The target is a SnoaL-like domain-containing protein.

Target sequence: MTTPQEIFERYVWAGAMTRNAAALAEMFTVDGVFEAPLAPAGGAFPRRLEGREEIRREMAAYYERSAPDTGRTVNVDKSRYVLHTTADPGVFVAEIDTVLDGPAGVTTVSLVQVFRLRDGKIALLRDYFAPEDGG

Starting nanobody, numbered sequentially along the chain: EVQLVESGGGLVQAGGSLRLFCAASGFTIKSSLIAWLRQAPGKRREWVALIFKNDSTMYAKSVKDRFTISRDNAKNTVSLQMNSLKPEDTAIYFCAKIKMTPGGIIVSWGQGTQVTVSS

Modelled complex:
């Protein structure tokens, strides 16, 4: 049985740490849904992606246009998370503080992710990150 | 005491192959997230390949389909098979144990092994 910790670890590495759209998409069920409810309409990040193939394609495009050469890197030693189980064993919540080191100093990006699992894969992920400046 | 020792590096012609090994002591690789990273001269250290406790794997796009990470739990080792090597693969290669905790991500590094790919 795949645990919330195992799902979260793989998600963090497929997404934020390696930016591997194919690996990220494989974590979802075939009909899985990714949502970013706080993302601005028409913004750089898609608000809703339906299905594994759409997730793969759109996240690959997103990673290409938002290349990680902004001079900021994840400070893994200072970044924190907490996983909360819920009354629904198929749902868990991650509270995340991502610390970024960059030329302009240290930035912390705080977010909440709600994972709904089915058969050891993500059926729905709601990623509540705040839009960056201008969004 | 957690220790990781890399071996198998060397000089190889472009198009050739090398196999790197990472011997672990002081912990069991079966229960750990293990990664290979590399650092080319003048560049930042980059992730190359990861293997999870359940043997699922991830690869950087630049090495996918050419590199294979695998684990031998009986020998407590991880290996990186590198095929179709290119000059841009020249780097010091590091094996790392990664532990994700609520207090942060703890990374234990080996000393690295040099891989040089000549044209």
């Amino acid at each position: 049985m795949t645990t919330p910790q195992e799902i979260f670890e793989r998600y963090v590495w497929a997404g934020a740490m390696t930016r591997n759209a194919a690996a990220l998409a494989e974590m979802f069920t075939v009909d899985g849904v990714f949502e970013a409810p706080l993302a601005p309409a028409g913004g750089a990040f898609p608000r809703r992606l339906e299905g594994r193939e759409e997730i793969r394609r759109e996240m690959a495009a997103y990673y290409e246009r938002s290349a990680p050469d902004t001079g900021r890197t994840v400070n893994v030693d200072k970044s924190r998370y907490v996983l909360h189980t819920t009354a629904d064993p198929g749902v868990f919540v991650a509270e995340i503080d991502t610390v970024l080191d960059g030329p302009a100093g240290v930035t912390t990006v705080s977010l909440v992710q709600v994972f709904r699992l089915r058969d050891g894969k993500i059926a729905l992920l709601r990623d509540y990150f705040a839009p960056e400046d201008g969004g | 005491e957690v220790q990781l020792v890399e071996s198998g590096g060397g000089l190889v012609q472009a198009g050739g192959s090398l196999r790197l090994f990472c011997a672990a002591s002081g912990f069991t690789i079966k229960s750990s997230l293990i990664a290979w990273l590399r650092q080319a001269p003048g560049k930042r250290r980059e992730w190359v390949a990861l293997i999870f406790k359940n043997d699922s794997t991830m690869y950087a796009k630049s090495v996918k389909d050419r590199f294979t990470i695998s684990r031998d739990n009986a020998k407590n080792t991880v290996s990186l098979q590198m095929n179709s090597l290119k000059p841009e693969d020249t780097a010091i290669y590091f094996c790392a144990k990664i532990k994700m905790t609520p207090g942060g991500i703890i990374v234990s590094w080996g000393q690295g092994t040099q891989v040089t790919v000549s044209s």

All structures and binding effects here are computed predictions; none is measured.

## Variant 1

Q: What is your best estimate: do S56D and I105Y strengthen, weaken or preserve binding?

A: They weaken it greatly, by this estimate. In the starting binder, Ser56 in CDR2 hydrogen-bonds to target Arg10, while Ile105 in CDR3 rests against target Val76 and pairs with its backbone. The variant cannot be placed reliably, so contacts cannot show which swap is responsible. The start remains the working design.

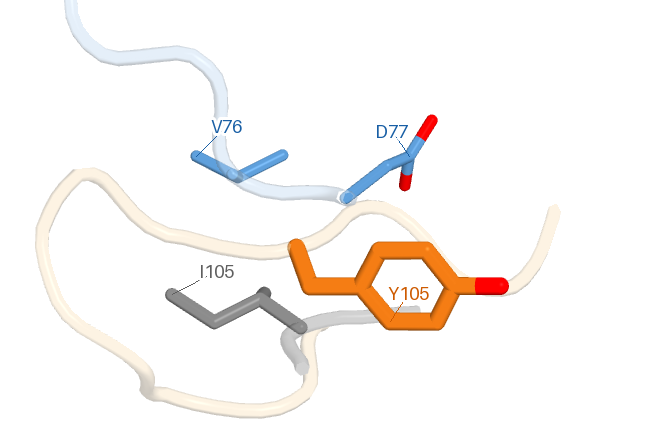
I105Y overlaid on the earlier pose near target Val76 and Asp77, with the old side chain gray, the new one orange and target residues blue. These views use one predicted model apiece and draw its polar contacts as dashes; the text goes by what most predictions agree on, which may be fewer bonds.

## Variant 2

Q: Are S56D, T101S and I105G predicted to improve on the working design?

A: No, they are a predicted step backward. Binder Thr101 only grazes target Tyr81, but the other swaps replace the serine bonded to target Arg10 and remove the side chain against target Val76. No dependable pose emerges. S56D, shared with variant 1, is a suspect, though position 105 changes both times.

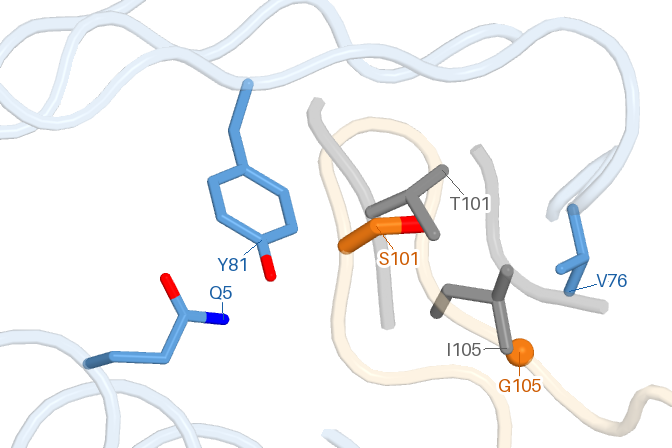
I105G and T101S, with target Gln5, Val76 and Tyr81.

## Variant 3

Q: Do L33F, I106K and V107T together favor or disfavor binding?

A: They favor predicted binding, and all three enter the working design. In CDR1, Phe33 lies against target Trp13, as leucine did. Neither Ile106 nor Val107 had a lasting contact; now Lys106 brushes target Asp77 and Thr107 hydrogen-bonds to it. Binder Gly103 loses its backbone bond to target Arg80. A hydroxyl facing a carboxylate plausibly helps, as may a ring against tryptophan, but the credit cannot be divided.

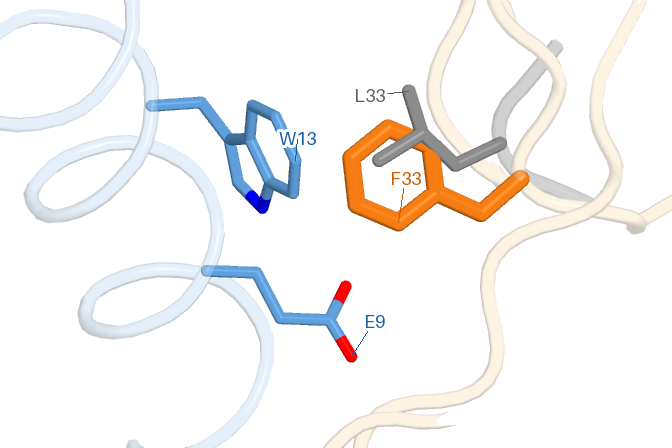
L33F, with target Glu9 and Trp13.

## Variant 4

Q: Is binding lost with F52R, M58Q and T101L?

A: Yes, predicted binding declines sharply. Binder Phe52 covers target Arg10 and Trp13, Met58 meets target Trp13, Ala14 and Ala23, and the Thr101 backbone bonds to target Tyr81. The variant's placement is uncertain. Making two hydrophobic CDR2 residues polar, with one arginine facing another, may spoil the packing on this helix.

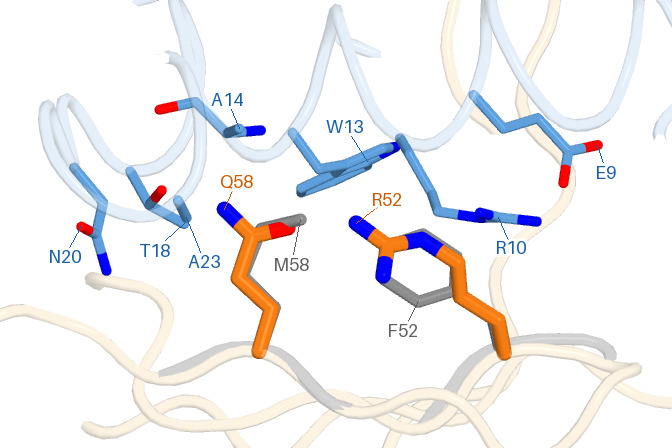
M58Q and F52R overlaid on the earlier pose, with target residues including Arg10, Trp13, Ala14 and Ala23.

## Variant 5

Q: Would you estimate that F52Y and T107D strengthen, weaken or preserve binding?

A: They weaken it greatly, by this estimate. Tyr52 adds a hydroxyl to the ring lying on target Arg10 and Trp13. Asp107 removes the hydroxyl that bonds to target Asp77 and substitutes a like charge. Losing that bond is a plausible cause, but there is no trustworthy pose, and neither swap is tested alone.

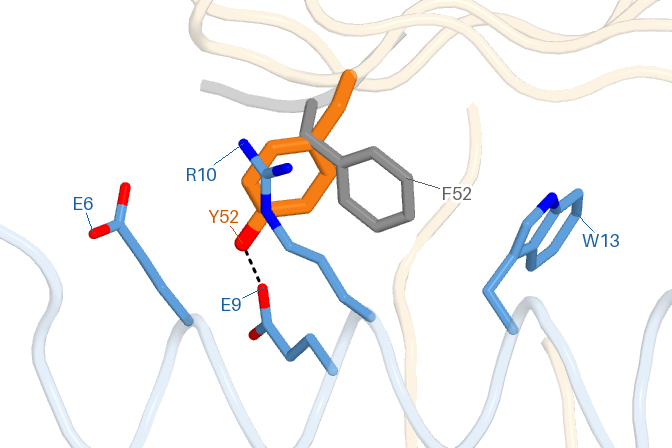
F52Y, with target Glu6, Glu9, Arg10 and Trp13.

## Variant 6

Q: Is the M100H variant predicted to improve on the working design?

A: Yes, it is a predicted improvement, and the swap is kept. Met100 in CDR3 nestled against target Phe8, Glu9 and Tyr81, bonding through its backbone to target Gln5 and Tyr81. His100 still meets Glu9 and Tyr81 and hydrogen-bonds to target Trp13 and Tyr81. Binder Gly103 also gains a backbone pairing with Tyr81. The site seems to suit a compact ring that can both pack and hydrogen-bond.

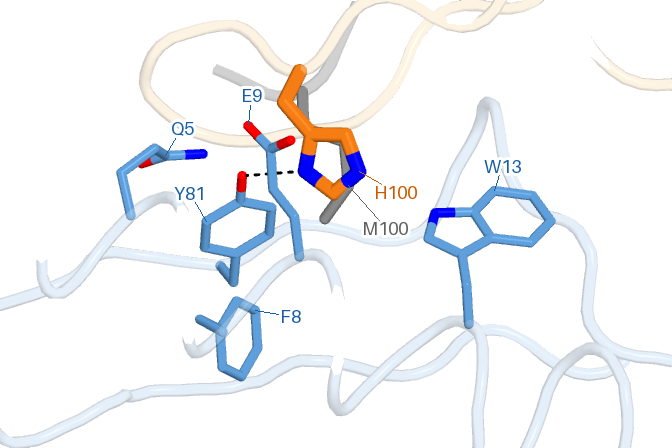
M100H, with target Gln5, Phe8, Glu9, Trp13 and Tyr81.

## Variant 7

Q: Does combining I105F with T107N favor or disfavor binding?

A: It strongly disfavors predicted binding. Binder Ile105 sits against target Val76 and Tyr81, and Thr107 holds target Asp77 through both backbone and side chain. The variant has no reliable placement. Asparagine is polar too, but may not reproduce threonine's geometry; this pair alone cannot assign blame.

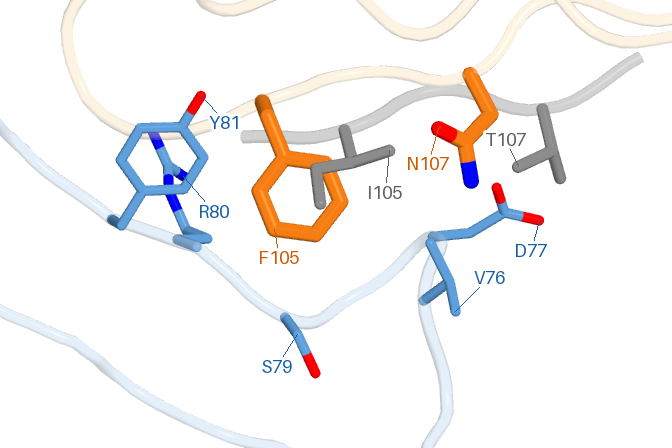
I105F and T107N, with target residues including Val76, Asp77 and Tyr81.

## Variant 8

Q: Is binding lost with K53E and I105F?

A: No, predicted binding is gained, and both swaps carry forward. Binder position 53 makes no lasting contact either way. Phe105 keeps target Val76, leaves Tyr81 and reaches Glu9 and Trp13. Binder Met58 picks up target Arg10, while His100 trades its packing on target Glu9 and its bonds to Trp13 and Tyr81 for a hydrogen bond to Glu9. The larger ring probably helps by bridging target residues, which casts suspicion on T107N in variant 7, though K53E may contribute here.

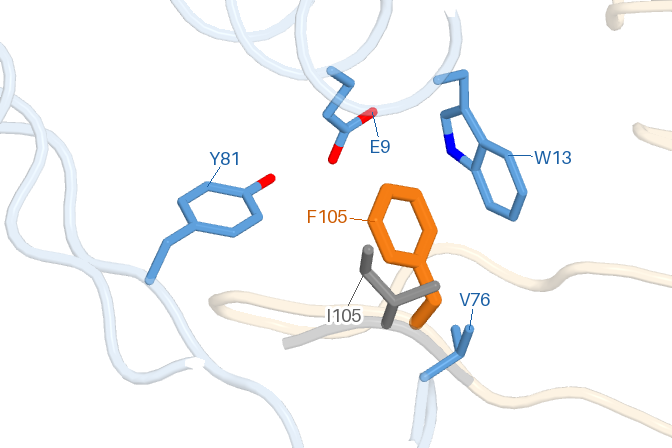
I105F, with target Glu9, Trp13, Val76 and Tyr81.

## Variant 9

Q: By your estimate, do G103I and G104Y strengthen, weaken or preserve binding?

A: They weaken predicted binding greatly. Ile103 keeps the backbone pairing with target Tyr81 and adds contact with Arg80, and Tyr104 meets target Asp77 and Arg80, where glycine made only glancing contacts. However, binder His100 loses its bond to target Glu9, Phe105 leaves target Trp13, and Glu53 nears the like-charged Glu9. The glycines may permit a loop shape that bulky residues disturb.

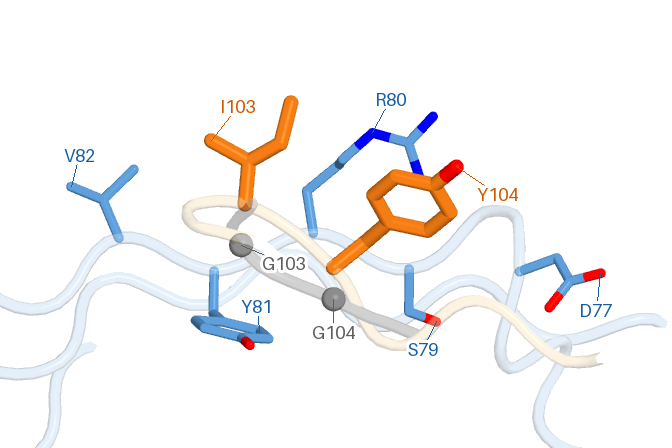
G103I and G104Y, with target residues including Asp77, Arg80 and Tyr81.

## Variant 10

Q: Is P102D predicted to be an improvement on the working design?

A: No, the two are predicted to be roughly equal, and proline stays. Binder Pro102 only skims target Arg80, and aspartate makes no persistent contact. An opposite charge nearby apparently does not ensure a salt bridge.

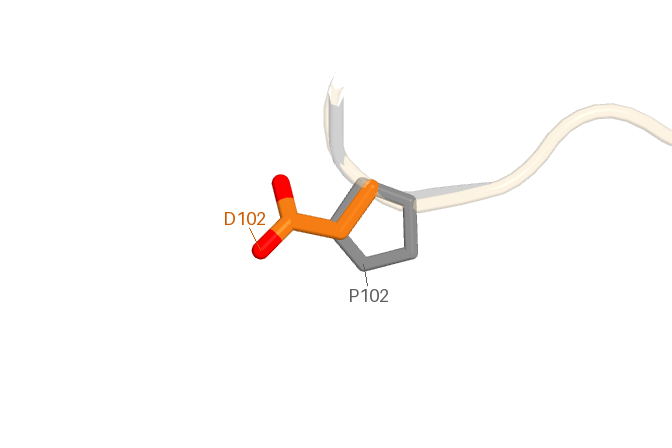
P102D, with no target residue close enough to draw.

## Variant 11

Q: Do I29V, K99E and P102D favor or disfavor binding?

A: They do neither appreciably in the prediction, and none is kept. Binder positions 29 and 99 lack steady target contacts before and after, and Asp102 grazes target Arg80 as proline does. Binder Met58 loses target Arg10 without evident cost. These positions seem tolerant because they contribute little to the interface.

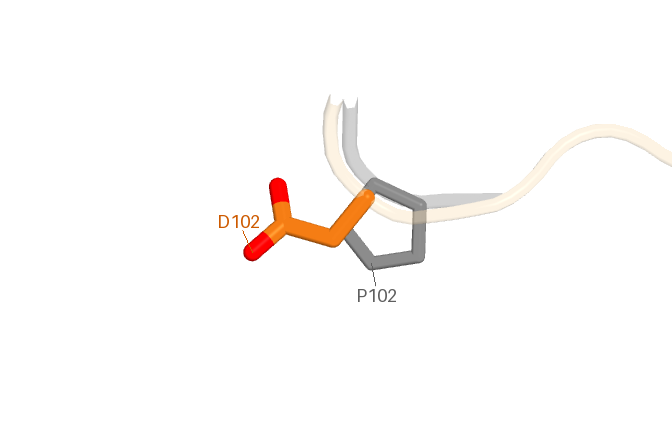
P102D in this variant, with no target residue near enough to show.

## Variant 12

Q: Is binding lost with H100F and K106D?

A: Yes, predicted binding falls steeply. Phe100 lies against target Glu9 and Tyr81 but cannot make histidine's hydrogen bond to Glu9. Asp106 gives up lysine's light touch on target Asp77. Binder Phe52 and Phe105 both leave target Trp13, and Glu53 approaches target Glu9. The missing bond or the added negative charge could be unsettling the interface.

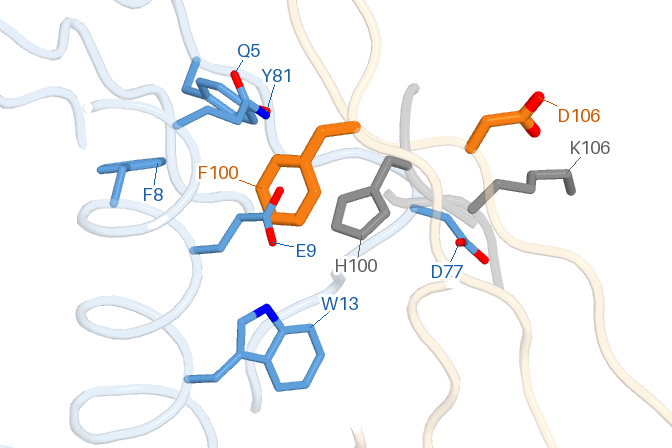
H100F and K106D, with target residues including Glu9, Trp13, Asp77 and Tyr81.

## Variant 13

Q: Would you expect G103D and F105L to strengthen, weaken or preserve binding?

A: They weaken it greatly, by this estimate. Asp103 loses glycine's backbone pairing with target Tyr81, and Leu105 retains target Val76 but not Glu9 or Trp13. Binder His100 regains a bond to Tyr81, while binder Glu53 again nears Glu9. Leucine's shorter reach and the broken pairing may both matter.

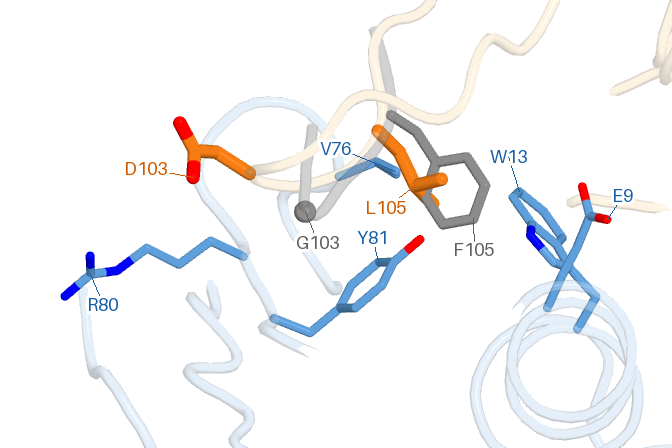
F105L and G103D, with target Glu9, Trp13, Val76, Arg80 and Tyr81.

## Variant 14

Q: Is the T107K variant predicted to improve on the working design?

A: No, it is a large predicted step backward. Binder Thr107 rests on target Val76 and bonds to Asp77 through backbone and side chain; with lysine, no convincing pose is found. Although lysine complements aspartate's charge, this lone swap suggests that threonine's short, branched shape and hydroxyl matter more.

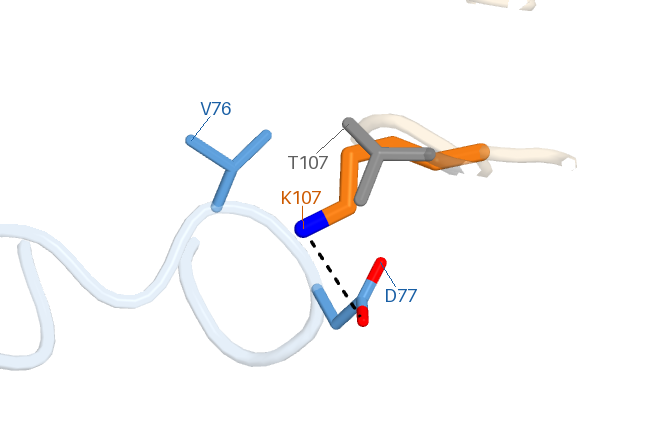
T107K, with target Val76 and Asp77.

## Variant 15

Q: Do F33L, H100Q and G104M favor or disfavor binding?

A: They strongly disfavor modelled binding. Binder residue 33 shifts from target Trp13 to Glu9. Gln100 bonds to target Tyr81 and the Gln5 backbone instead of Glu9, and Met104 leans on target Asp77 and Arg80. Binder Phe105 loses target Trp13 and Val76, and Glu53 nears target Glu9. As in variant 9, bulk at 104 may displace the loop, though the other swaps confound this reading.

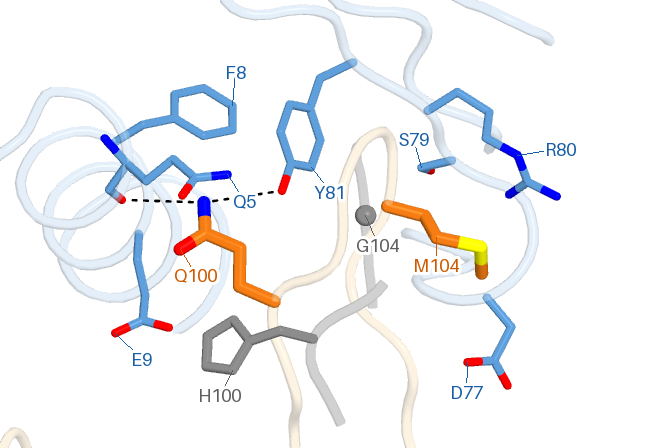
H100Q and G104M, with target residues including Gln5, Glu9, Asp77, Arg80 and Tyr81.

## Variant 16

Q: Is binding lost with H100Y and G103A?

A: Yes, predicted binding drops sharply. Tyr100 abandons target Glu9 for Gln5 and the backbones of Tyr81 and Leu83, while Ala103 loses the pairing with Tyr81. Binder Asn54 gains a bond to target Arg10, but Phe52 leaves target Trp13, Phe105 leaves target Val76, and Glu53 nears target Glu9. Either enlargement could be shifting CDR3.

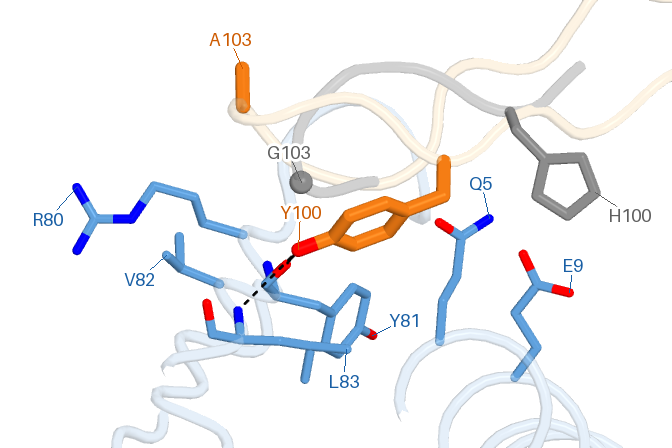
H100Y and G103A, with target residues including Gln5, Glu9, Tyr81 and Leu83.

## The resulting design

The best design is variant 8, carrying L33F, K53E, M100H, I105F, I106K and V107T. It is predicted to bind far better than the start, with a confidently modelled interface.

Its sequence: EVQLVESGGGLVQAGGSLRLFCAASGFTIKSSFIAWLRQAPGKRREWVALIFENDSTMYAKSVKDRFTISRDNAKNTVSLQMNSLKPEDTAIYFCAKIKHTPGGFKTSWGQGTQVTVSS

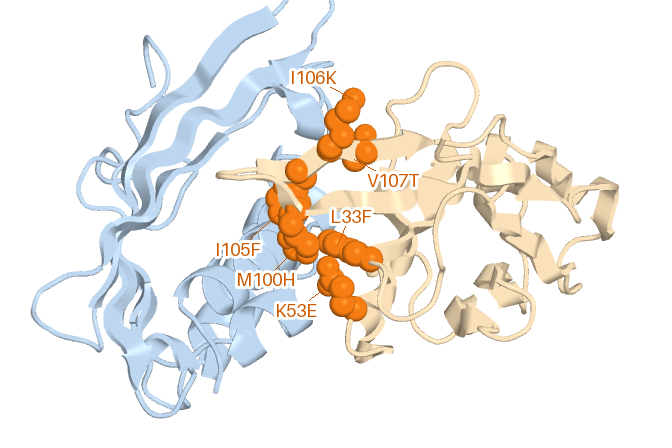
The whole final complex, with the target pale blue, the binder pale orange and side chains that differ from the start as orange spheres.

The predictions favor a hydrophobic surround for target Trp13, supplied by binder Phe33, Trp47, Leu50, Phe52, Met58, Ile98 and Phe105. Around it, they favor well-placed hydrogen bonds: binder His100 to target Glu9, Thr107 to target Asp77, Ser56 to target Arg10, and the Gly103 backbone to that of target Tyr81. Single swaps support histidine at 100 and threonine at 107; the other preferences rest on combined swaps or modelled contacts. Binder Arg44 and Tyr59, never varied, add bonds to target Pro68 and Asn20, respectively.

The predictions argue against polar replacements at binder positions 52 and 58, aspartate at 56, side chains at 103 and 104, and charge in place of Thr107. They favor a CDR3 that keeps its two glycines, a compact polar ring at 100, phenylalanine spanning target Trp13 and Val76 at 105, and a small hydroxyl side chain at 107.